# Fitting a helical minibinder to a cysteine hydrolase

How do you hold on to a surface where small greasy patches sit among charges and exposed backbone? Nonpolar groups need cover, yet any polar group you cover needs a partner. That is the problem posed by our target, an isochorismatase family cysteine hydrolase from Alphaproteobacteria.

The target sequence: METAAFSKNTLHLVIDMQRLFAEETVWYTPSMADILPNVLKLCKARPQETLYARFIVPQNAGAATGRWKTYYERWSSVTRDAIDPAMLDLMVPLVGLADESNTIDKATYSIFGSPGFDERLKASGVDTLIFSGVETDVCVYASVLDAVDAGYRVILAIDALTSSDQAAHDAVMTHLAPRLSEQVETLSTQAILNLWRDEAV

Our starting binder, with 74 residues: MRELTPAEKPYERHKEDIAGLSEEEKEAIRQIFKNGDKEGMREVTRKAEERFGPDEAIYFIMALHQYFVHLDKR

In silico complex, binder last:
Amino acid sequence: METAAFSKNTLHLVIDMQRLFAEETVWYTPSMADILPNVLKLCKARPQETLYARFIVPQNAGAATGRWKTYYERWSSVTRDAIDPAMLDLMVPLVGLADESNTIDKATYSIFGSPGFDERLKASGVDTLIFSGVETDVCVYASVLDAVDAGYRVILAIDALTSSDQAAHDAVMTHLAPRLSEQVETLSTQAILNLWRDEAV
Amino acid sequence: MRELTPAEKPYERHKEDIAGLSEEEKEAIRQIFKNGDKEGMREVTRKAEERFGPDEAIYFIMALHQYFVHLDKR
């Protein structure tokens, strides 16, 4: 099975690599530290082709809509009323790489829930999306399905993705993503770096 | 001590480099990690890349993260 080189119209999407999930909150996901070196390698290789998604919790449960209200009644300790605002920032090793121009805030699991996101990428001629970050089975996979629906070539950076639920991560990588083999490819960080060249034809 | 995770392995190989920082440098870096200081983190990264080269600087930065976020309880 042949893996094509990436075009210059490729973006790396870093999903929700935030202090809220990386530091000791009720949503602490310790395995984020395991993938961080590979996330950093990808970010530093192509800083101009990297976007950072942030999951932005509501002010409180009352500010949330529909079933999100019930959700944040249970998780009230991670609403903006309850947390240090700095917990919404990217992990400190990443924070210097991001600014307003390359950061996408969302209140949804999928990055495509951010208004105008698909239009922005299509206007720039982007055709390929490389995903890293968390959680493989939630925000990442929701975004992957939207990317597939929108016609993108999707690359899962297998050693730069994780979840607090290892079995759910494994289910995505071994059972769900392979069902989409024409649209979704799974590659290591090193394979991505080898395929992602500035002088692609 | 349990087997180190991949993130903890960079701490082990850089713990002497962290211990060798002055108390002033440690305090400055501690505040960078506490506050999420973008400009401070850019400067820490630049210095690490000068000292270790770009590839190894990643592991030094991870060692700083493990130390100042999880191990250093000041």

Every structure and binding outcome here is computed, and none is measured. Replacements are always in the binder, and each candidate is built on and compared with the reference, the best design so far.

## K38N

We begin in helix 3, where K38 lies against target V95 and hydrogen-bonds to the backbone of target A98. With K38N in place, predicted binding is far weaker than for the reference. The complex cannot be modelled reliably; asparagine is probably too short to do both jobs.

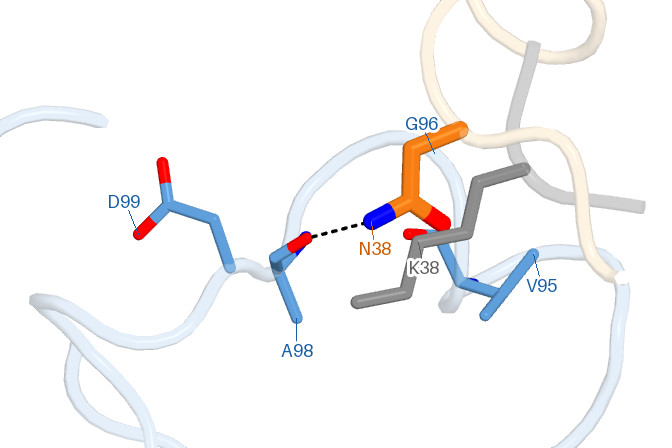
K38N near target V95, G96, A98 and D99, with the old side chain gray, the new one orange and target residues blue. Throughout, dashed lines are the polar contacts of just the one model drawn; the text goes by what most predictions agree on, which may be fewer bonds.

## R42F

One turn along, R42 rests on target G96 and hydrogen-bonds to its backbone. Against the reference, R42F ranks far lower for predicted binding. Phenylalanine finds no lasting contact, presumably because its ring offers backbone no hydrogen-bond donor.

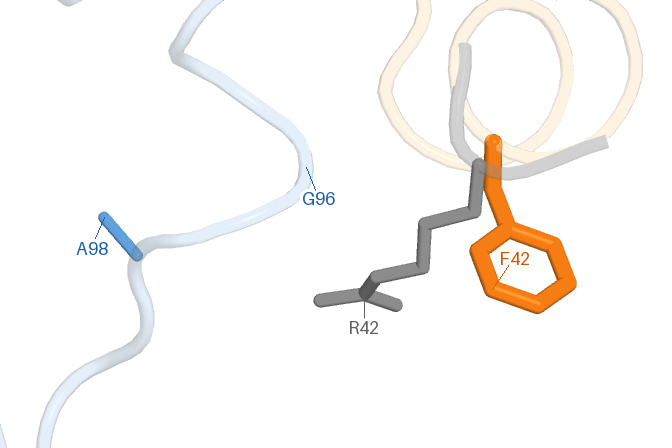
R42F beside target G96 and A98.

## P6Y, A7V and R42N

In helix 1, P6 grazes target D34, and A7 grazes target A33 and D34. Both grow, while R42, the partner of target G96, shortens. The combination is predicted to hurt binding badly. With no trustworthy arrangement to inspect, we cannot apportion the damage.

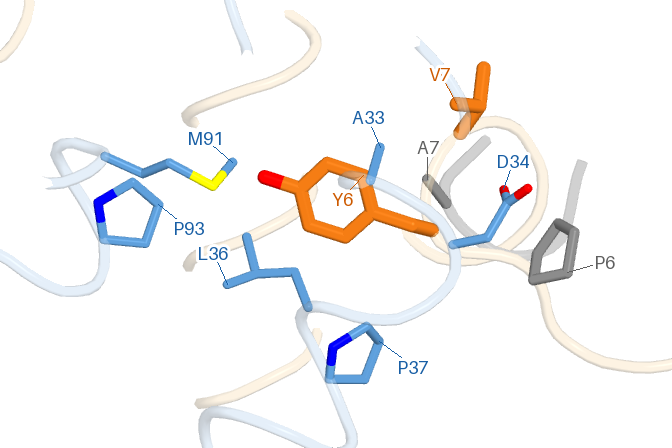
P6Y and A7V laid onto the earlier design's pose, near target A33, D34 and P37.

## I58W

I58, in helix 4, nestles against target P37, L40 and K41. Predicted binding with I58W trails the reference by a wide margin. The placement becomes uncertain, suggesting that tryptophan is too bulky here.

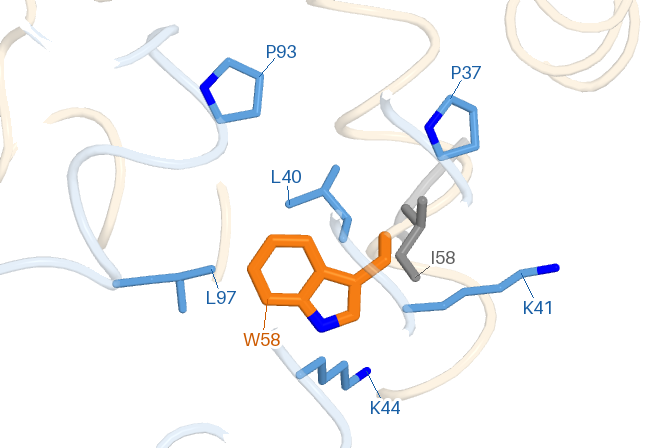
I58W among target P37, L40, K41 and K44.

## R42E

Now we reverse the charge facing target G96. With R42E, modelled binding is weaker. Glutamate still touches G96 but loses the hydrogen bond, likely because a carboxylate cannot donate to a backbone carbonyl.

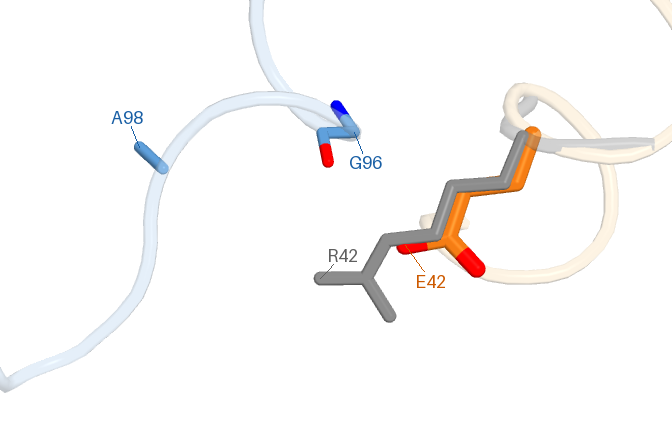
R42E beside target G96 and A98.

## K34R, K38R and T45E

K34, in helix 2, hydrogen-bonds through its backbone to target R19. K38 meets target V95 and A98, and T45 brushes target K44. This candidate ranks below the reference in predicted binding. R34 keeps its bond, R38 bonds to the target backbone at V95 and A98 while touching G96, and E45 skims target L97. These contacts do not explain the decline.

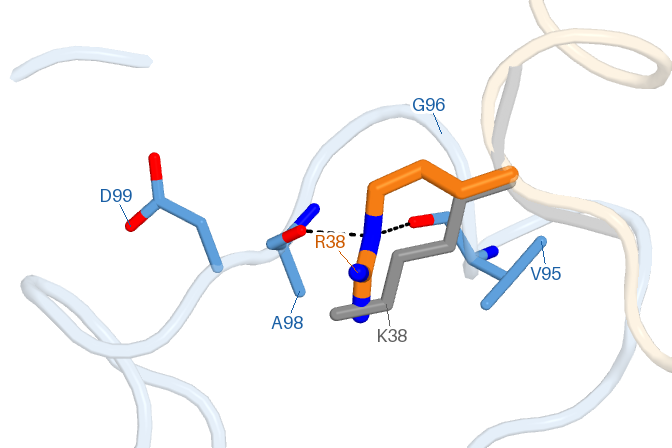
K38R near target V95, G96, A98 and D99.

## N35L

N35, in helix 2, only brushes target R19. N35L seems not to matter for predicted binding, so the reference stays. Leucine makes the same glancing contact, probably too marginal for polarity to count.

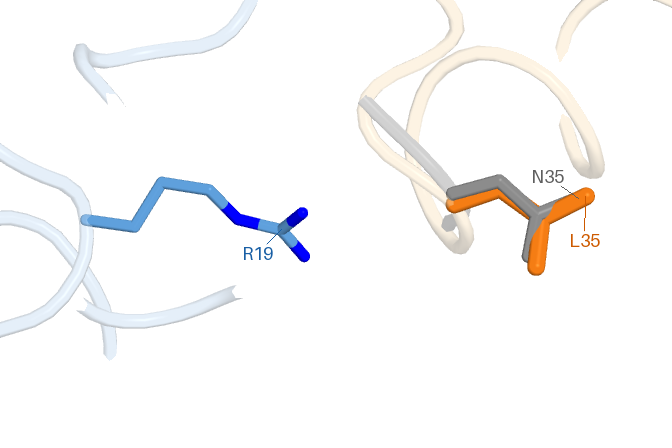
N35L near target R19.

## K34F, R42H and I58M

Here we alter the partners of target R19, G96 and the P37 patch together. Computed binding falls far behind the reference. No dependable complex emerges, and any of these replacements could be responsible.

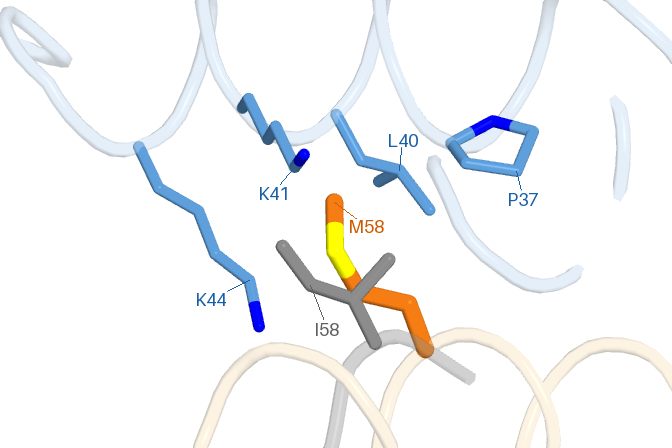
I58M among target P37, L40, K41 and K44.

## K34Y

Next, only K34, with its backbone bond to target R19, is changed. With K34Y, predicted binding is weaker. Tyrosine merely grazes R19. Since the lost bond belongs to the backbone, the ring may act by shifting the helix.

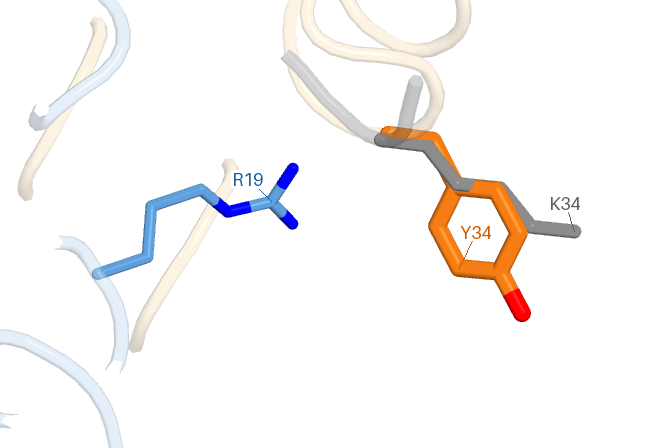
K34Y near target R19.

## K34W, G36E and E49Y

K34 bonds to target R19, the loop residue G36 lies lightly against target R19, V92 and V95, and E49 in helix 3 forms a salt bridge with target K44. This candidate ranks far lower for predicted binding. Its position on the target is unresolved; crowding and the removal of a charge pair are both plausible causes.

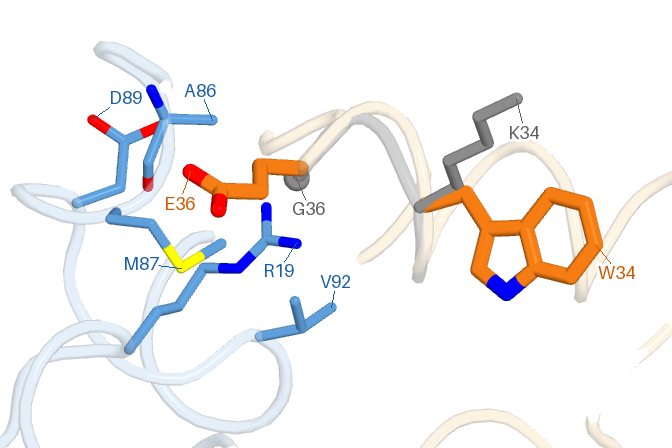
G36E and K34W laid onto the earlier design's pose, near target R19, D89 and V92.

## K38R

We return to K38, the partner of target V95 and A98. On its own, K38R appears neutral for predicted binding and is not kept. Arginine preserves the A98 backbone bond and leans on target D99 instead of V95. Unlike asparagine, it apparently has the necessary reach.

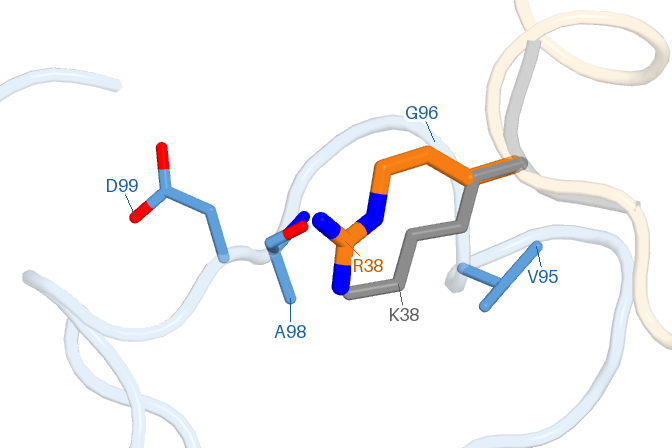
K38R near target V95, G96, A98 and D99.

## K34R, V69I and K73E

K34 bonds to target R19, V69 in helix 4 touches target E23, and K73 in the tail brushes target E24. Predicted binding lags far behind the reference. I69 still meets E23, but R34 only skims R19, E73 has no stable partner, and binder H70 loses target Y28. An added acid near the target's glutamates may push this end away, though that replacement is not isolated.

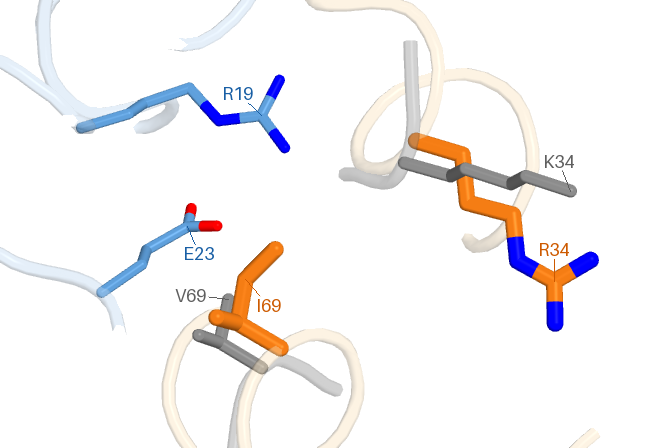
V69I and K34R with target R19 and E23.

## H14F

H14, in helix 1, has no persistent contact with the target. With H14F, predicted binding is stronger, and this becomes the reference. Phenylalanine makes no lasting contact either, so the interface offers no explanation; better packing within the binder is one possibility.

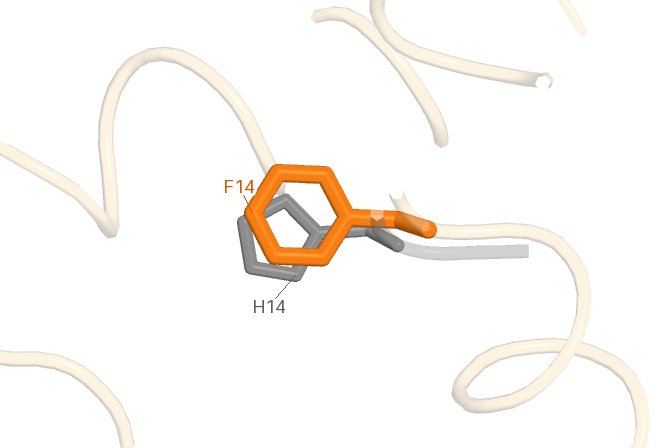
H14F, with no target residue close enough to be drawn.

## K34R, M62A and H70F

K34 bonds to target R19, while in helix 4, M62 covers target L36 and P37, and H70 meets target Y28. This candidate ranks far higher for predicted binding, and we carry all three replacements forward.

R34 keeps the backbone bond, A62 touches only P37, and F70 stays against Y28. Elsewhere, binder A7 settles onto target A33 and D34, and binder M41 gains target P93. Perhaps the small alanine lets the helices sit closer while phenylalanine gives the tyrosine a more nonpolar neighbour. The credit belongs to the set.

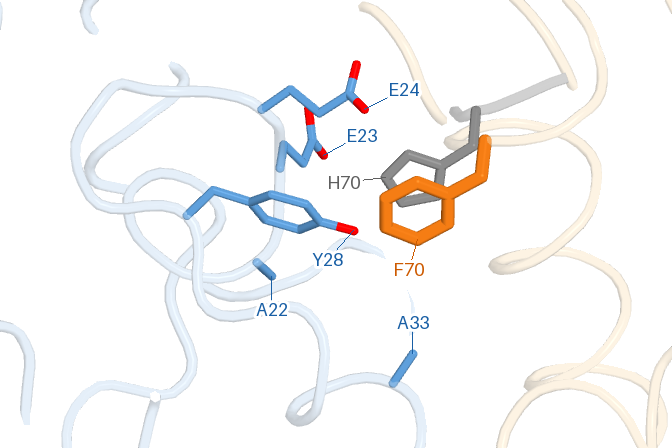
H70F among target A22, E23, E24, Y28 and A33.

## Q66H

Q66, in helix 4, grazes target A33. Q66H seems to make little difference to predicted binding and is left behind. Histidine loses that faint contact, which probably contributes little.

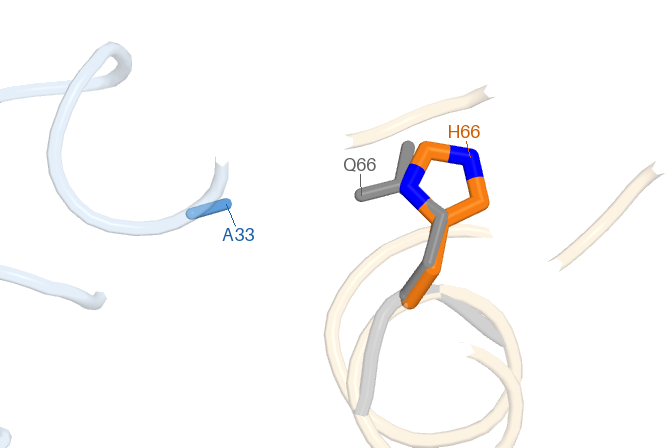
Q66H near target A33.

## L71I

L71, near the end of helix 4, has no regular target partner. Modelled binding with L71I resembles that of the reference, which stays. Isoleucine also remains off the interface, so this similar side chain likely changes little.

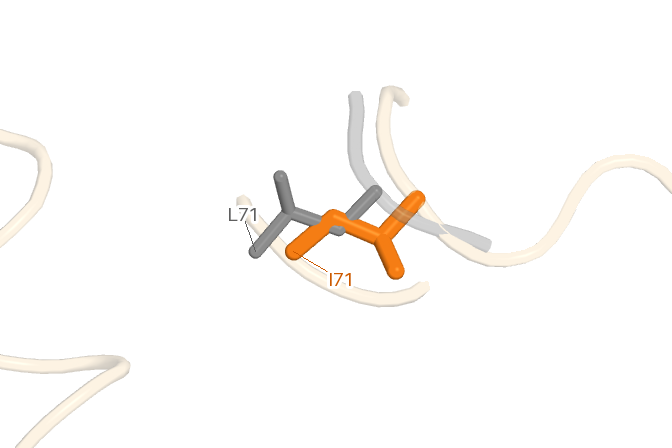
L71I, with no target residue close enough to be drawn.

## P10I

P10, in helix 1, brushes target P37. With P10I, predicted binding is stronger, and we keep it. Isoleucine touches P37 just as lightly, so contacts do not account for the gain. Removing proline restores a backbone NH and may steady the helix.

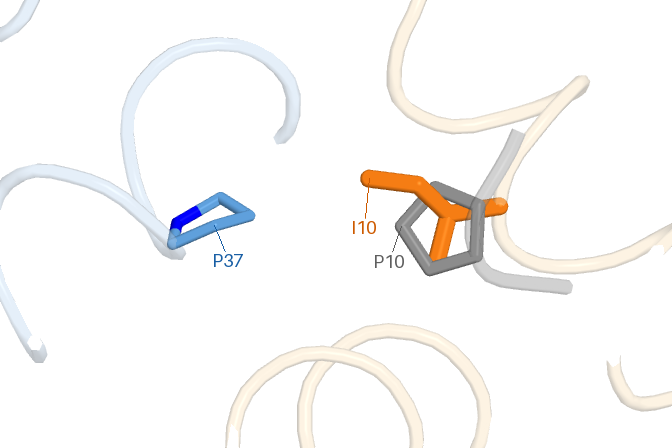
P10I near target P37.

## The resulting design

The best design overall carries P10I, H14F, K34R, M62A and H70F. Its predicted binding is far better than the start's, and its interface is modelled with confidence.

Its sequence: MRELTPAEKIYERFKEDIAGLSEEEKEAIRQIFRNGDKEGMREVTRKAEERFGPDEAIYFIAALHQYFVFLDKR

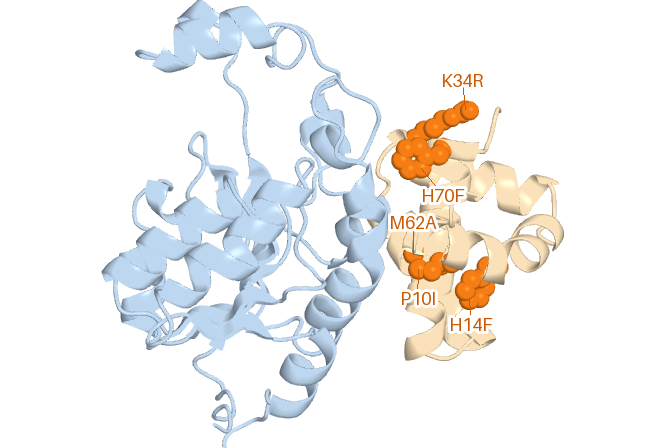
The whole final complex, with the target pale blue, the binder pale orange and side chains that differ from the start as orange spheres.

## What this target asks of a binder

The predictions favor close nonpolar cover over two patches. Binder I58, Y59 and A62 gather around target P37, with Y59 also hydrogen-bonding to target K41. Binder F33, M41, I61 and H65 cover the stretch from target M91 to P93. At the edges, binder P6 and A7 meet target D34, V69 meets target E23, and F70 meets target Y28.

They also favor long, basic donors facing exposed target backbone: lysine or arginine at binder position 38 for A98, and arginine at 42 for G96. The best design retains the backbone bond from binder position 34 to target R19, and the salt bridge from binder E49 to target K44.

The models argue against asparagine at 38, phenylalanine or glutamate at 42, tyrosine at 34 and tryptophan at 58. They favor R34, A62 and F70 as a group, and they reward the nonpolar I10 and F14 in helix 1, even though those residues have little or no contact with the target.